The surface this binder covered was made of a short helical stretch and neighbouring loops, with exposed leucine, isoleucine, methionine and phenylalanine side chains among more polar ones. The target was a lipid/polyisoprenoid-binding YceI-like domain-containing protein from Reichenbachiellaceae, and the binder was a helical minibinder of 63 residues.

Target sequence: MKFLLTLLLISGLTAGQWEFKTVPSQSTMTILGTSSLHDWESKVGDFVVSGTMGENLINNLKVEVNVKSIKSGKSIMDDKTYDALKSEKFPTVYFTAESLALSGSKAEGLGVLTLAGVSRTISLEAQTTIKGAGTVQVNGEVSIKMSEYGIDPPTAMFGSLTTGDQVTIQYQLLLNK

Starting binder: DEEYEEMLKELIEVVEEAVEYMHKNGIPFDEEFFEENVAILADYFGVDEDLVRELFYEAFRNQ

Predicted starting complex, target first:
Amino acid sequence: MKFLLTLLLISGLTAGQWEFKTVPSQSTMTILGTSSLHDWESKVGDFVVSGTMGENLINNLKVEVNVKSIKSGKSIMDDKTYDALKSEKFPTVYFTAESLALSGSKAEGLGVLTLAGVSRTISLEAQTTIKGAGTVQVNGEVSIKMSEYGIDPPTAMFGSLTTGDQVTIQYQLLLNK
Amino acid sequence: DEEYEEMLKELIEVVEEAVEYMHKNGIPFDEEFFEENVAILADYFGVDEDLVRELFYEAFRNQ
């Protein structure tokens, strides 16, 4: 009994489980926010989502985002984003979850977002669609407040231009074996 | 051009609000900080820095 339990824990995989990664060309991640001028949008150009897909769980989820791949179409604004996220010291944003529950077409649970060197537990909920053997599409969004990570929302024009504290990350991911 | 006129109106409003903010809060003129904000607005609105700079100077004169 004890040896069998140890062997299962060491292997980490059983029949019906499979490791996945995002397919970059068919996956998007977009960051949405507000400001005193207009709502703004940045696209994440370089990210990877990986983990283990099981029947009732997603295990060992890891999300890695290259900070300098975040682009708004406004180069000076991008530079301010990289400075605000302290990209020279923390070039990668991480999100990790040991386990997410799969129920019907929904994945949900808790994970840890590490942003600019600050870690916070956040709640995640996403919709899953089986596209074939070893292929799943995942769509969802999550909102965070920059101030909770010690990030002051950028300002300009002596303080007369402000950005909203809340940002929303929208994602459409294709996960493949 | 109607789209351009709406953009220009918004740019002028932002510049005038910034100058009013400086006045109300006693923020002194600083050339490096000023030129940085000119560049930000020019990049954001997709216009020449000279246009933005001119709009700032006009707003300063009207205070």
């Amino acid at each position: 009994m004890k040896f069998l339990l140890t062997l299962l824990l060491i292997s980490g995989l059983t029949a019906g489980q499979w490791e996945f990664k995002t397919v970059p060309s068919q996956s998007t991640m977009t960051i949405l926010g507000t400001s005193s001028l207009h709502d703004w949008e940045s696209k994440v150009g370089d990210f990877v989502v990986s983990g283990t897909m099981g029947e009732n769980l997603i295990n060992n989820l890891k999300v890695e985002v290259n900070v300098k791949s975040i682009k708004s179409g406004k180069s000076i604004m991008d530079d301010k984003t990289y400075d605000a996220l302290k990209s020279e010291k923390f070039p990668t944003v991480y999100f990790t979850a040991e386990s997410l529950a799969l129920s019907g077409s929904k994945a949900e649970g808790l994970g840890v977002l590490t942003l600019a060197g600050v870690s916070r537990t956040i709640s995640l909920e996403a919709q899953t669609t089986i596209k074939g053997a070893g292929t799943v599409q995942v769509n969802g969004e999550v909102s965070i407040k920059m101030s909770e990570y010690g990030i002051d929302p950028p300002t300009a024009m002596f303080g007369s231009l402000t950005t909203g504290d809340q940002v929303t990350i929208q994602y459409q991911l294709l996960l493949n074996k | 051009d109607e789209e351009y006129e709406e953009m220009l109106k918004e740019l002028i409003e932002v510049v005038e609000e910034a100058v009013e903010y400086m006045h109300k809060n006693g923020i002194p003129f600083d050339e490096e900080f000023f030129e940085e904000n000119v560049a930000i607005l020019a990049d954001y609105f997709g216009v020449d820095e000279d246009l933005v700079r001119e709009l700032f100077y006009e707003a300063f004169r009207n205070q």

Every structure and binding outcome here was predicted by computer, and none was measured. A script chose the mutations and applied them to the parent, meaning the best design up to that point. The starting binder could not be placed reliably on the target, so its contacts were unknown.

## Candidate 1: position 21

The mutation was tyrosine 21 to aspartate, in the binder's first helix. Scored against the parent, its predicted binding was judged worse, and it was dropped. Its placement was also uncertain, so no contact explained why a small acid did less well than an aromatic ring.

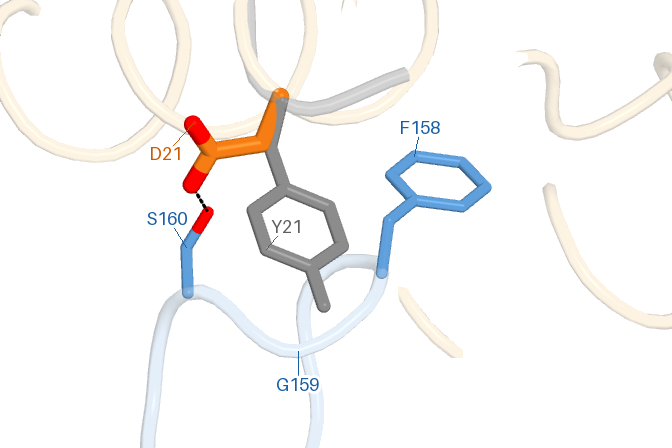
Tyrosine 21 to aspartate, with the old side chain in gray, the new one in orange, and target Phe158, Gly159 and Ser160 in blue. Here and below, any dashes link polar atoms that lie close in one sampled model; a bond that most other predictions lack is treated as absent in the text.

## Candidate 2: positions 10, 33 and 43

This candidate combined glutamate 10 to leucine in helix 1 with phenylalanine 33 to isoleucine and aspartate 43 to lysine in helix 2. Predicted affinity diminished versus the parent, which stayed. With no dependable structure for either complex, the loss could not be traced to any one mutation.

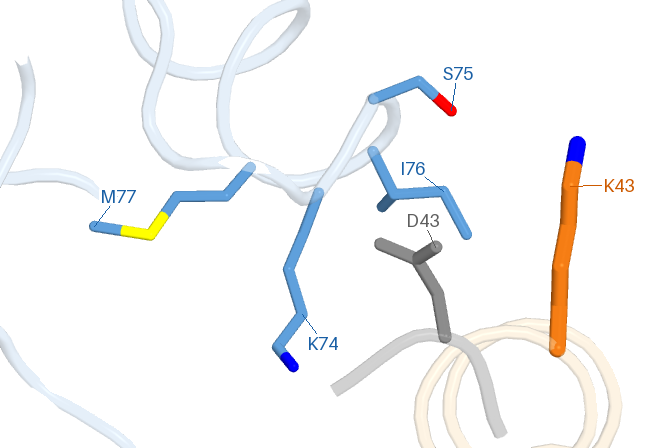
Aspartate 43 to lysine, with target Lys74, Ser75, Ile76 and Met77.

## Candidate 3: position 17

Glutamate 17 to asparagine put a shorter, neutral side chain on helix 1. The computed effect was favorable for binding, and this became the parent. The binder now took a definite position, although Asn17 only grazed target Ser160. Removing a negative charge may have helped, but so faint a contact explained little.

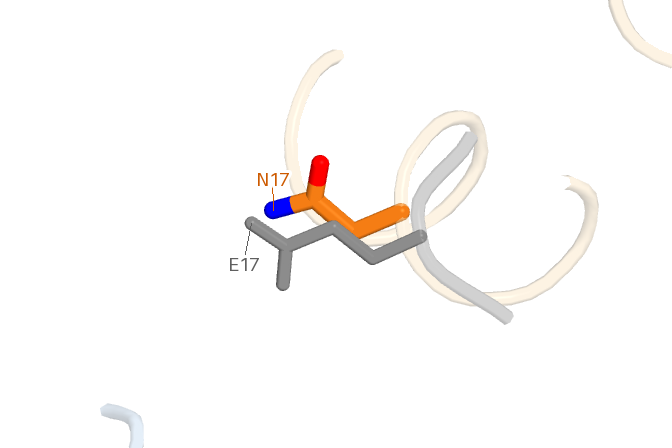
Glutamate 17 to asparagine, with no target residue near enough to be drawn.

## Candidate 4: position 10

Glutamate 10 to glutamine altered a helix 1 residue that lay against target Leu37 and hydrogen-bonded to target His38. Compared with the parent, modelled binding was judged worse, so Glu10 stayed. The variant could no longer be placed with confidence. Since glutamine has nearly the shape of glutamate, the charged carboxylate was probably what suited the histidine.

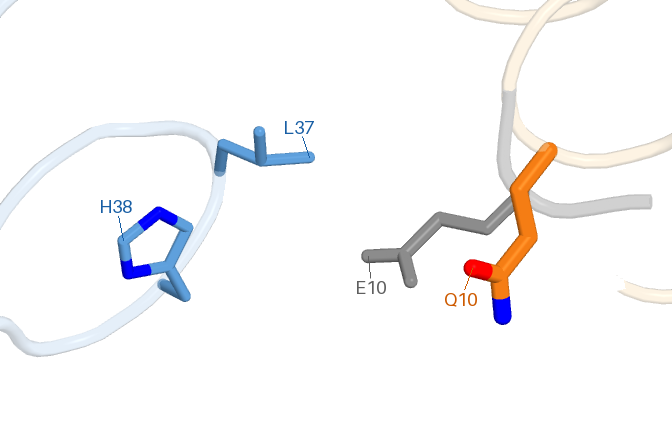
Glutamate 10 to glutamine, beside target Leu37 and His38.

## Candidate 5: position 40

Next came isoleucine 40 to phenylalanine in helix 2, where the isoleucine had rested on target Lys80. Predicted affinity improved over the parent, and the mutation was carried forward. Phe40 kept that contact and also reached target Ile76 and Ala156. The larger ring likely bridged the nonpolar surface between the target's helix and the adjacent loop.

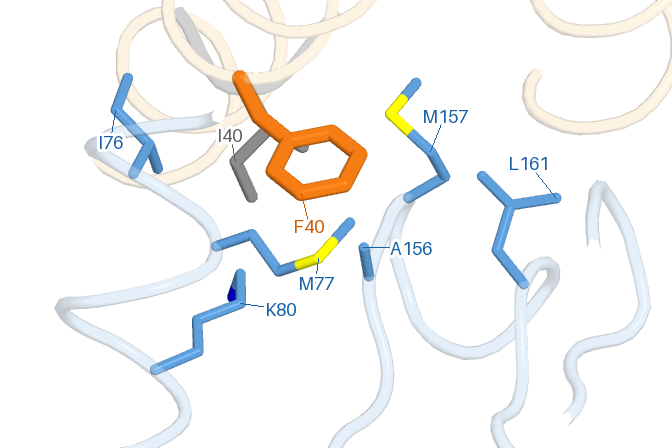
Isoleucine 40 to phenylalanine, among target residues including Ile76, Lys80 and Ala156.

## Candidate 6: positions 14, 27 and 43

The mutations were valine 14 to isoleucine, isoleucine 27 to valine and aspartate 43 to tryptophan. Val14 in helix 1 had touched target Leu37, and Ile27 in a loop had touched target Phe158. Asp43 had sat against target Lys74 and Ile76, hydrogen-bonding to the Ser75 side chain and the backbone of Ser75 and Ile76.

The computed effect was strongly unfavorable for binding, and none was kept. No reliable arrangement of the complex emerged. Replacing the hydrogen-bonded acid with a bulky ring was a plausible cause, though the other mutations could have contributed.

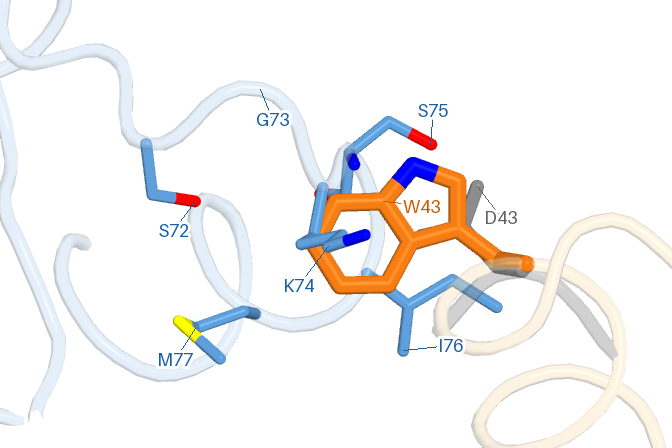
Aspartate 43 to tryptophan, with the variant laid onto the parent's pose beside target Ser72 through Met77.

## Candidate 7: positions 18, 21 and 22

Helix 1 received alanine 18 to glycine, tyrosine 21 to serine and methionine 22 to asparagine. All faced one target loop: Ala18 had touched its Met157, Tyr21 its Phe158, Gly159 and Ser160, and Met22 its Phe158. Against the parent, predicted binding was judged worse, and the set was discarded.

Gly18 and Ser21 only brushed the loop, while Asn22 still met target Phe158 and binder Phe33 gained contact with it. Stripping so much nonpolar surface at once may have left the loop poorly covered.

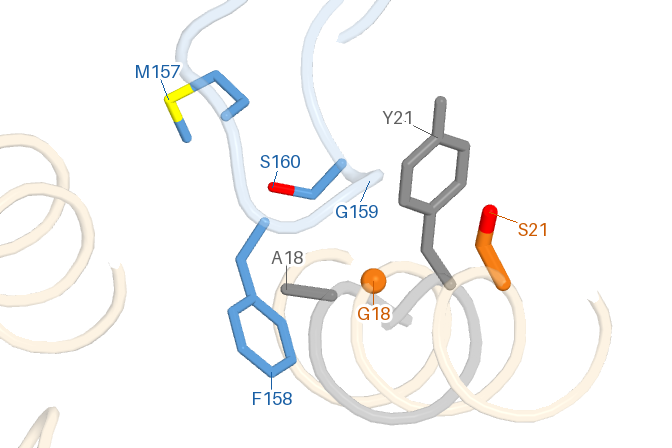
Tyrosine 21 to serine and alanine 18 to glycine, with target Met157 through Ser160.

## Candidate 8: position 37

Asparagine 37 to leucine changed a helix 2 residue that hydrogen-bonded to the backbone of target Met157 and leaned on Met157 and Phe158. Expected affinity fell sharply versus the parent, so Asn37 stayed. The variant had no trustworthy placement. Leucine is similar in size, but its side chain cannot hydrogen-bond, so it probably made a poor neighbour for the polar backbone.

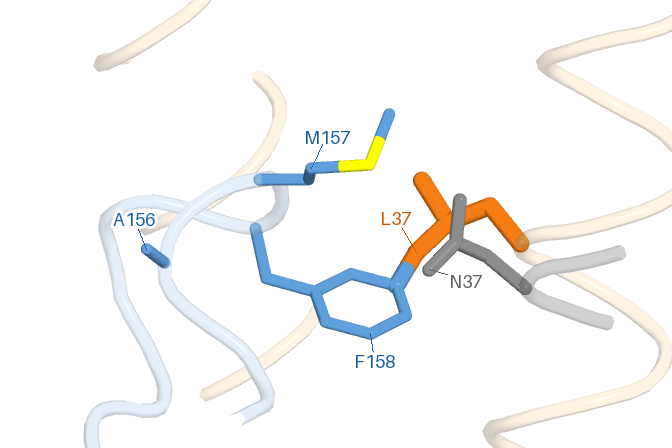
Asparagine 37 to leucine, with target Ala156, Met157 and Phe158.

## Candidate 9: position 10

Glutamate 10 to serine shortened the side chain that met target Leu37 and His38. The modelled effect was unfavorable for binding, and the parent was unchanged. Ser10 made no consistent contact with the target. Together with the glutamine result, this suggested that both reach and charge mattered here.

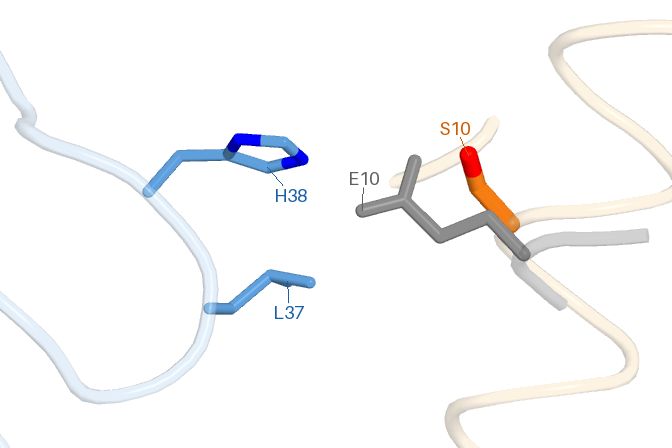
Glutamate 10 to serine, with target Leu37 and His38.

## Candidate 10: positions 21 and 33

Tyrosine 21 to alanine was paired with phenylalanine 33 to valine. Tyr21 had covered target Phe158 through Ser160, whereas Phe33 had hardly reached Phe158. Scored against the parent, predicted binding was judged better, and both mutations were carried forward.

Ala21 only skimmed the loop, Val33 settled against target Phe158, and binder Asn37 lost its hydrogen bond to the target backbone. The smaller side chains may have let Phe158 seat more comfortably, but neither mutation was tested alone.

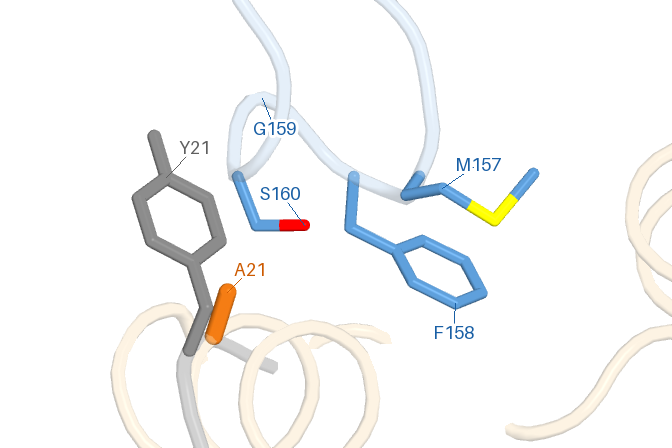
Tyrosine 21 to alanine, with target Met157 through Ser160.

## Candidate 11: position 43

Aspartate 43 to valine replaced the acid that touched target Lys74 and Ile76 and hydrogen-bonded to the backbone of Ser75 and Ile76. Predicted affinity diminished versus the parent, and the mutation was dropped. Val43 touched only Ile76, and binder Phe40 lost contact with target Ala156. Backbone NH groups at the start of a helix often welcome a carboxylate, and valine presumably left them without a partner.

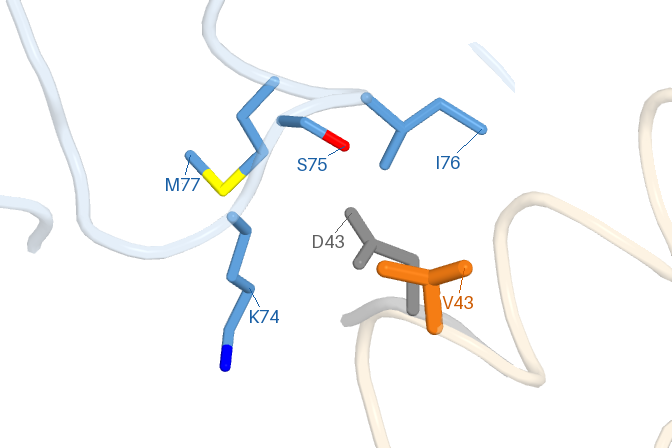
Aspartate 43 to valine, with target Lys74 through Met77.

## Candidate 12: position 44

Tyrosine 44 to phenylalanine removed a hydroxyl from helix 2. Tyr44 had nestled against target Leu37, His38 and Met77, hydrogen-bonding to His38 and, through its own backbone, to target Lys74. The computed effect was unfavorable for binding, so tyrosine stayed.

Phe44 lay against Leu37, Lys74 and Met77 and kept the backbone bond, but no longer engaged His38. That pointed to the hydroxyl's bond with the histidine as the missing piece.

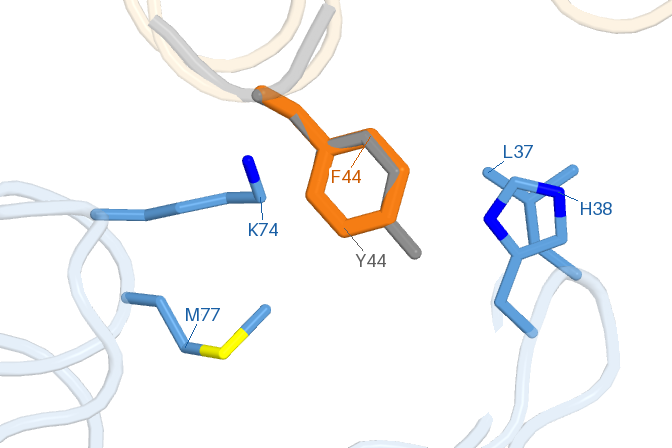
Tyrosine 44 to phenylalanine, with target Leu37, His38, Lys74 and Met77.

## Candidate 13: position 43

Aspartate 43 to tyrosine put a ring where the acid had bonded to the backbone of target Ser75 and Ile76. Against the parent, modelled binding was judged far worse, and the candidate was set aside.

Tyr43 touched only target Lys74. Binder Glu10, Val14 and Phe40 lost packing against target His38, Leu37 and Ala156 respectively, while binder Ala21 gained target Ser160 and Phe40 gained target Met77. Besides losing the hydrogen bonds, the ring seemed to shift the whole binder.

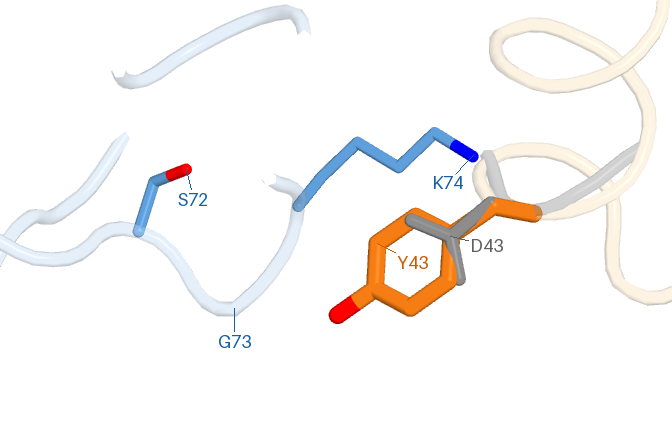
Aspartate 43 to tyrosine, with the parent laid onto the new pose beside target Ser72, Gly73 and Lys74.

## Candidate 14: position 56

Phenylalanine 56 to tyrosine added a hydroxyl to a helix 3 residue in marginal contact with target Met157. Expected affinity diminished versus the parent, so Phe56 remained. Tyr56 touched Met157 just as lightly, and binder Asp43 gained a hydrogen bond to target Ser75. These contacts did not account for the loss.

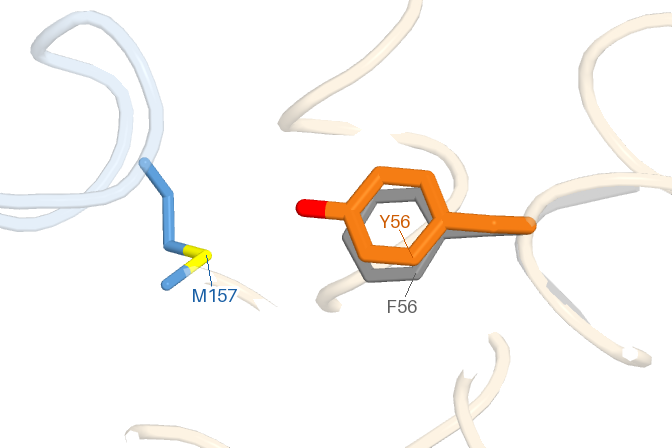
Phenylalanine 56 to tyrosine, with target Met157.

## Candidate 15: positions 17, 18 and 43

This candidate combined asparagine 17 to arginine, alanine 18 to glycine and aspartate 43 to glutamate. Asn17 had grazed target Ser160, Ala18 had rested on target Met157, and Asp43 had held the backbone of target Ser75 and Ile76. The predicted effect was strongly favorable for binding, and this became the parent.

Glu43 kept the backbone bonds and added packing and a hydrogen bond with Ser75, while Arg17 and Gly18 made only glancing contacts. Binder Asn37 regained its bond to target Met157, although Val33 lost its packing with target Phe158 and Tyr44 its backbone bond to target Lys74. A longer acid may have fitted the start of the helix better, and glycine may have made room for the loop, but their contributions could not be separated.

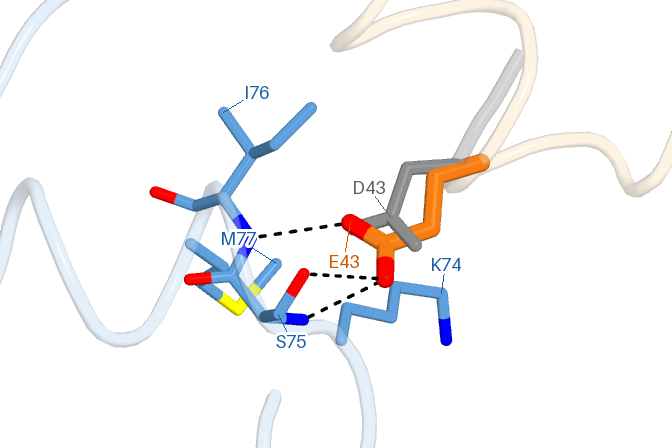
Aspartate 43 to glutamate, with target Lys74, Ser75, Ile76 and Met77.

## Candidate 16: positions 43, 44 and 56

The mutations were glutamate 43 to tryptophan, tyrosine 44 to serine and phenylalanine 56 to tyrosine. Glu43 had engaged target Lys74 through Ile76, Tyr44 had met target Leu37, His38, Lys74 and Met77, and Phe56 had lain against target Met157. Scored against the parent, predicted binding was judged far worse, and none was kept. The binder's position became uncertain, plausibly because adjacent hydrogen-bonding side chains were lost together.

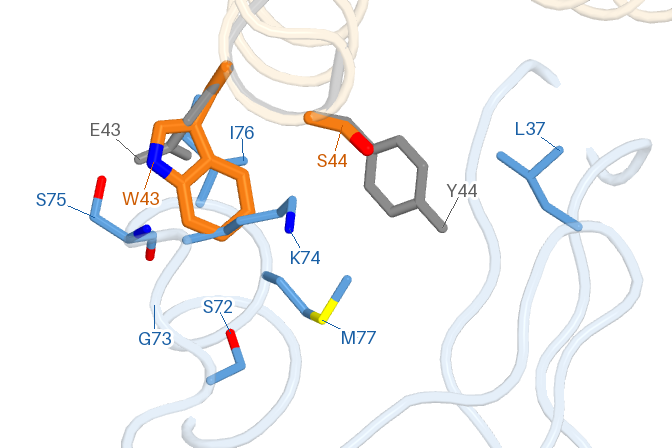
Glutamate 43 to tryptophan and tyrosine 44 to serine, with the variant laid onto the parent's pose near target Leu37 and Ser72 through Met77.

## What the predictions favored

Candidate 15 was the best overall, with a confidently modelled interface and predicted binding far better than that of the starting binder. It differed from the start by Arg17, Gly18, Ala21, Val33, Phe40 and Glu43.

Final binder: DEEYEEMLKELIEVVERGVEAMHKNGIPFDEEVFEENVAFLAEYFGVDEDLVRELFYEAFRNQ

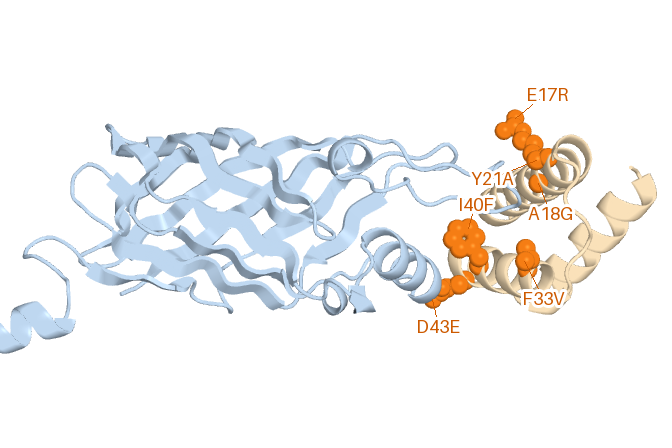
The final complex, with the target in pale blue, the binder in pale orange, and side chains that differ from the start as orange spheres.

The predictions favored a broad nonpolar face on the binder. Phe40 spanned target Ile76, Lys80 and Ala156, and did better than isoleucine. Binder Val14 and Phe45 covered target Leu37, binder Leu41 and Phe56 met target Met157, and binder Met22 and Ile27 met target Phe158, though most of these were never varied alone.

They also favored well-placed polar partners: an acid at binder position 43 for the backbone of target Ser75 and Ile76, Glu10 and Tyr44 for target His38, and Asn37 beside the backbone of target Met157. Binder Asn25, which was never mutated, bonded to the backbone of target Phe158. Small residues at positions 18, 21 and 33 were supported only in particular combinations.

The changes to avoid, by these predictions, were a nonpolar or aromatic residue at 43, a neutral one at 10, leucine at 37, tyrosine at 56, aspartate at 21 and loss of the hydroxyl at 44. Added nonpolar bulk helped where it extended existing packing, and was disfavored where it displaced a hydrogen-bonding side chain.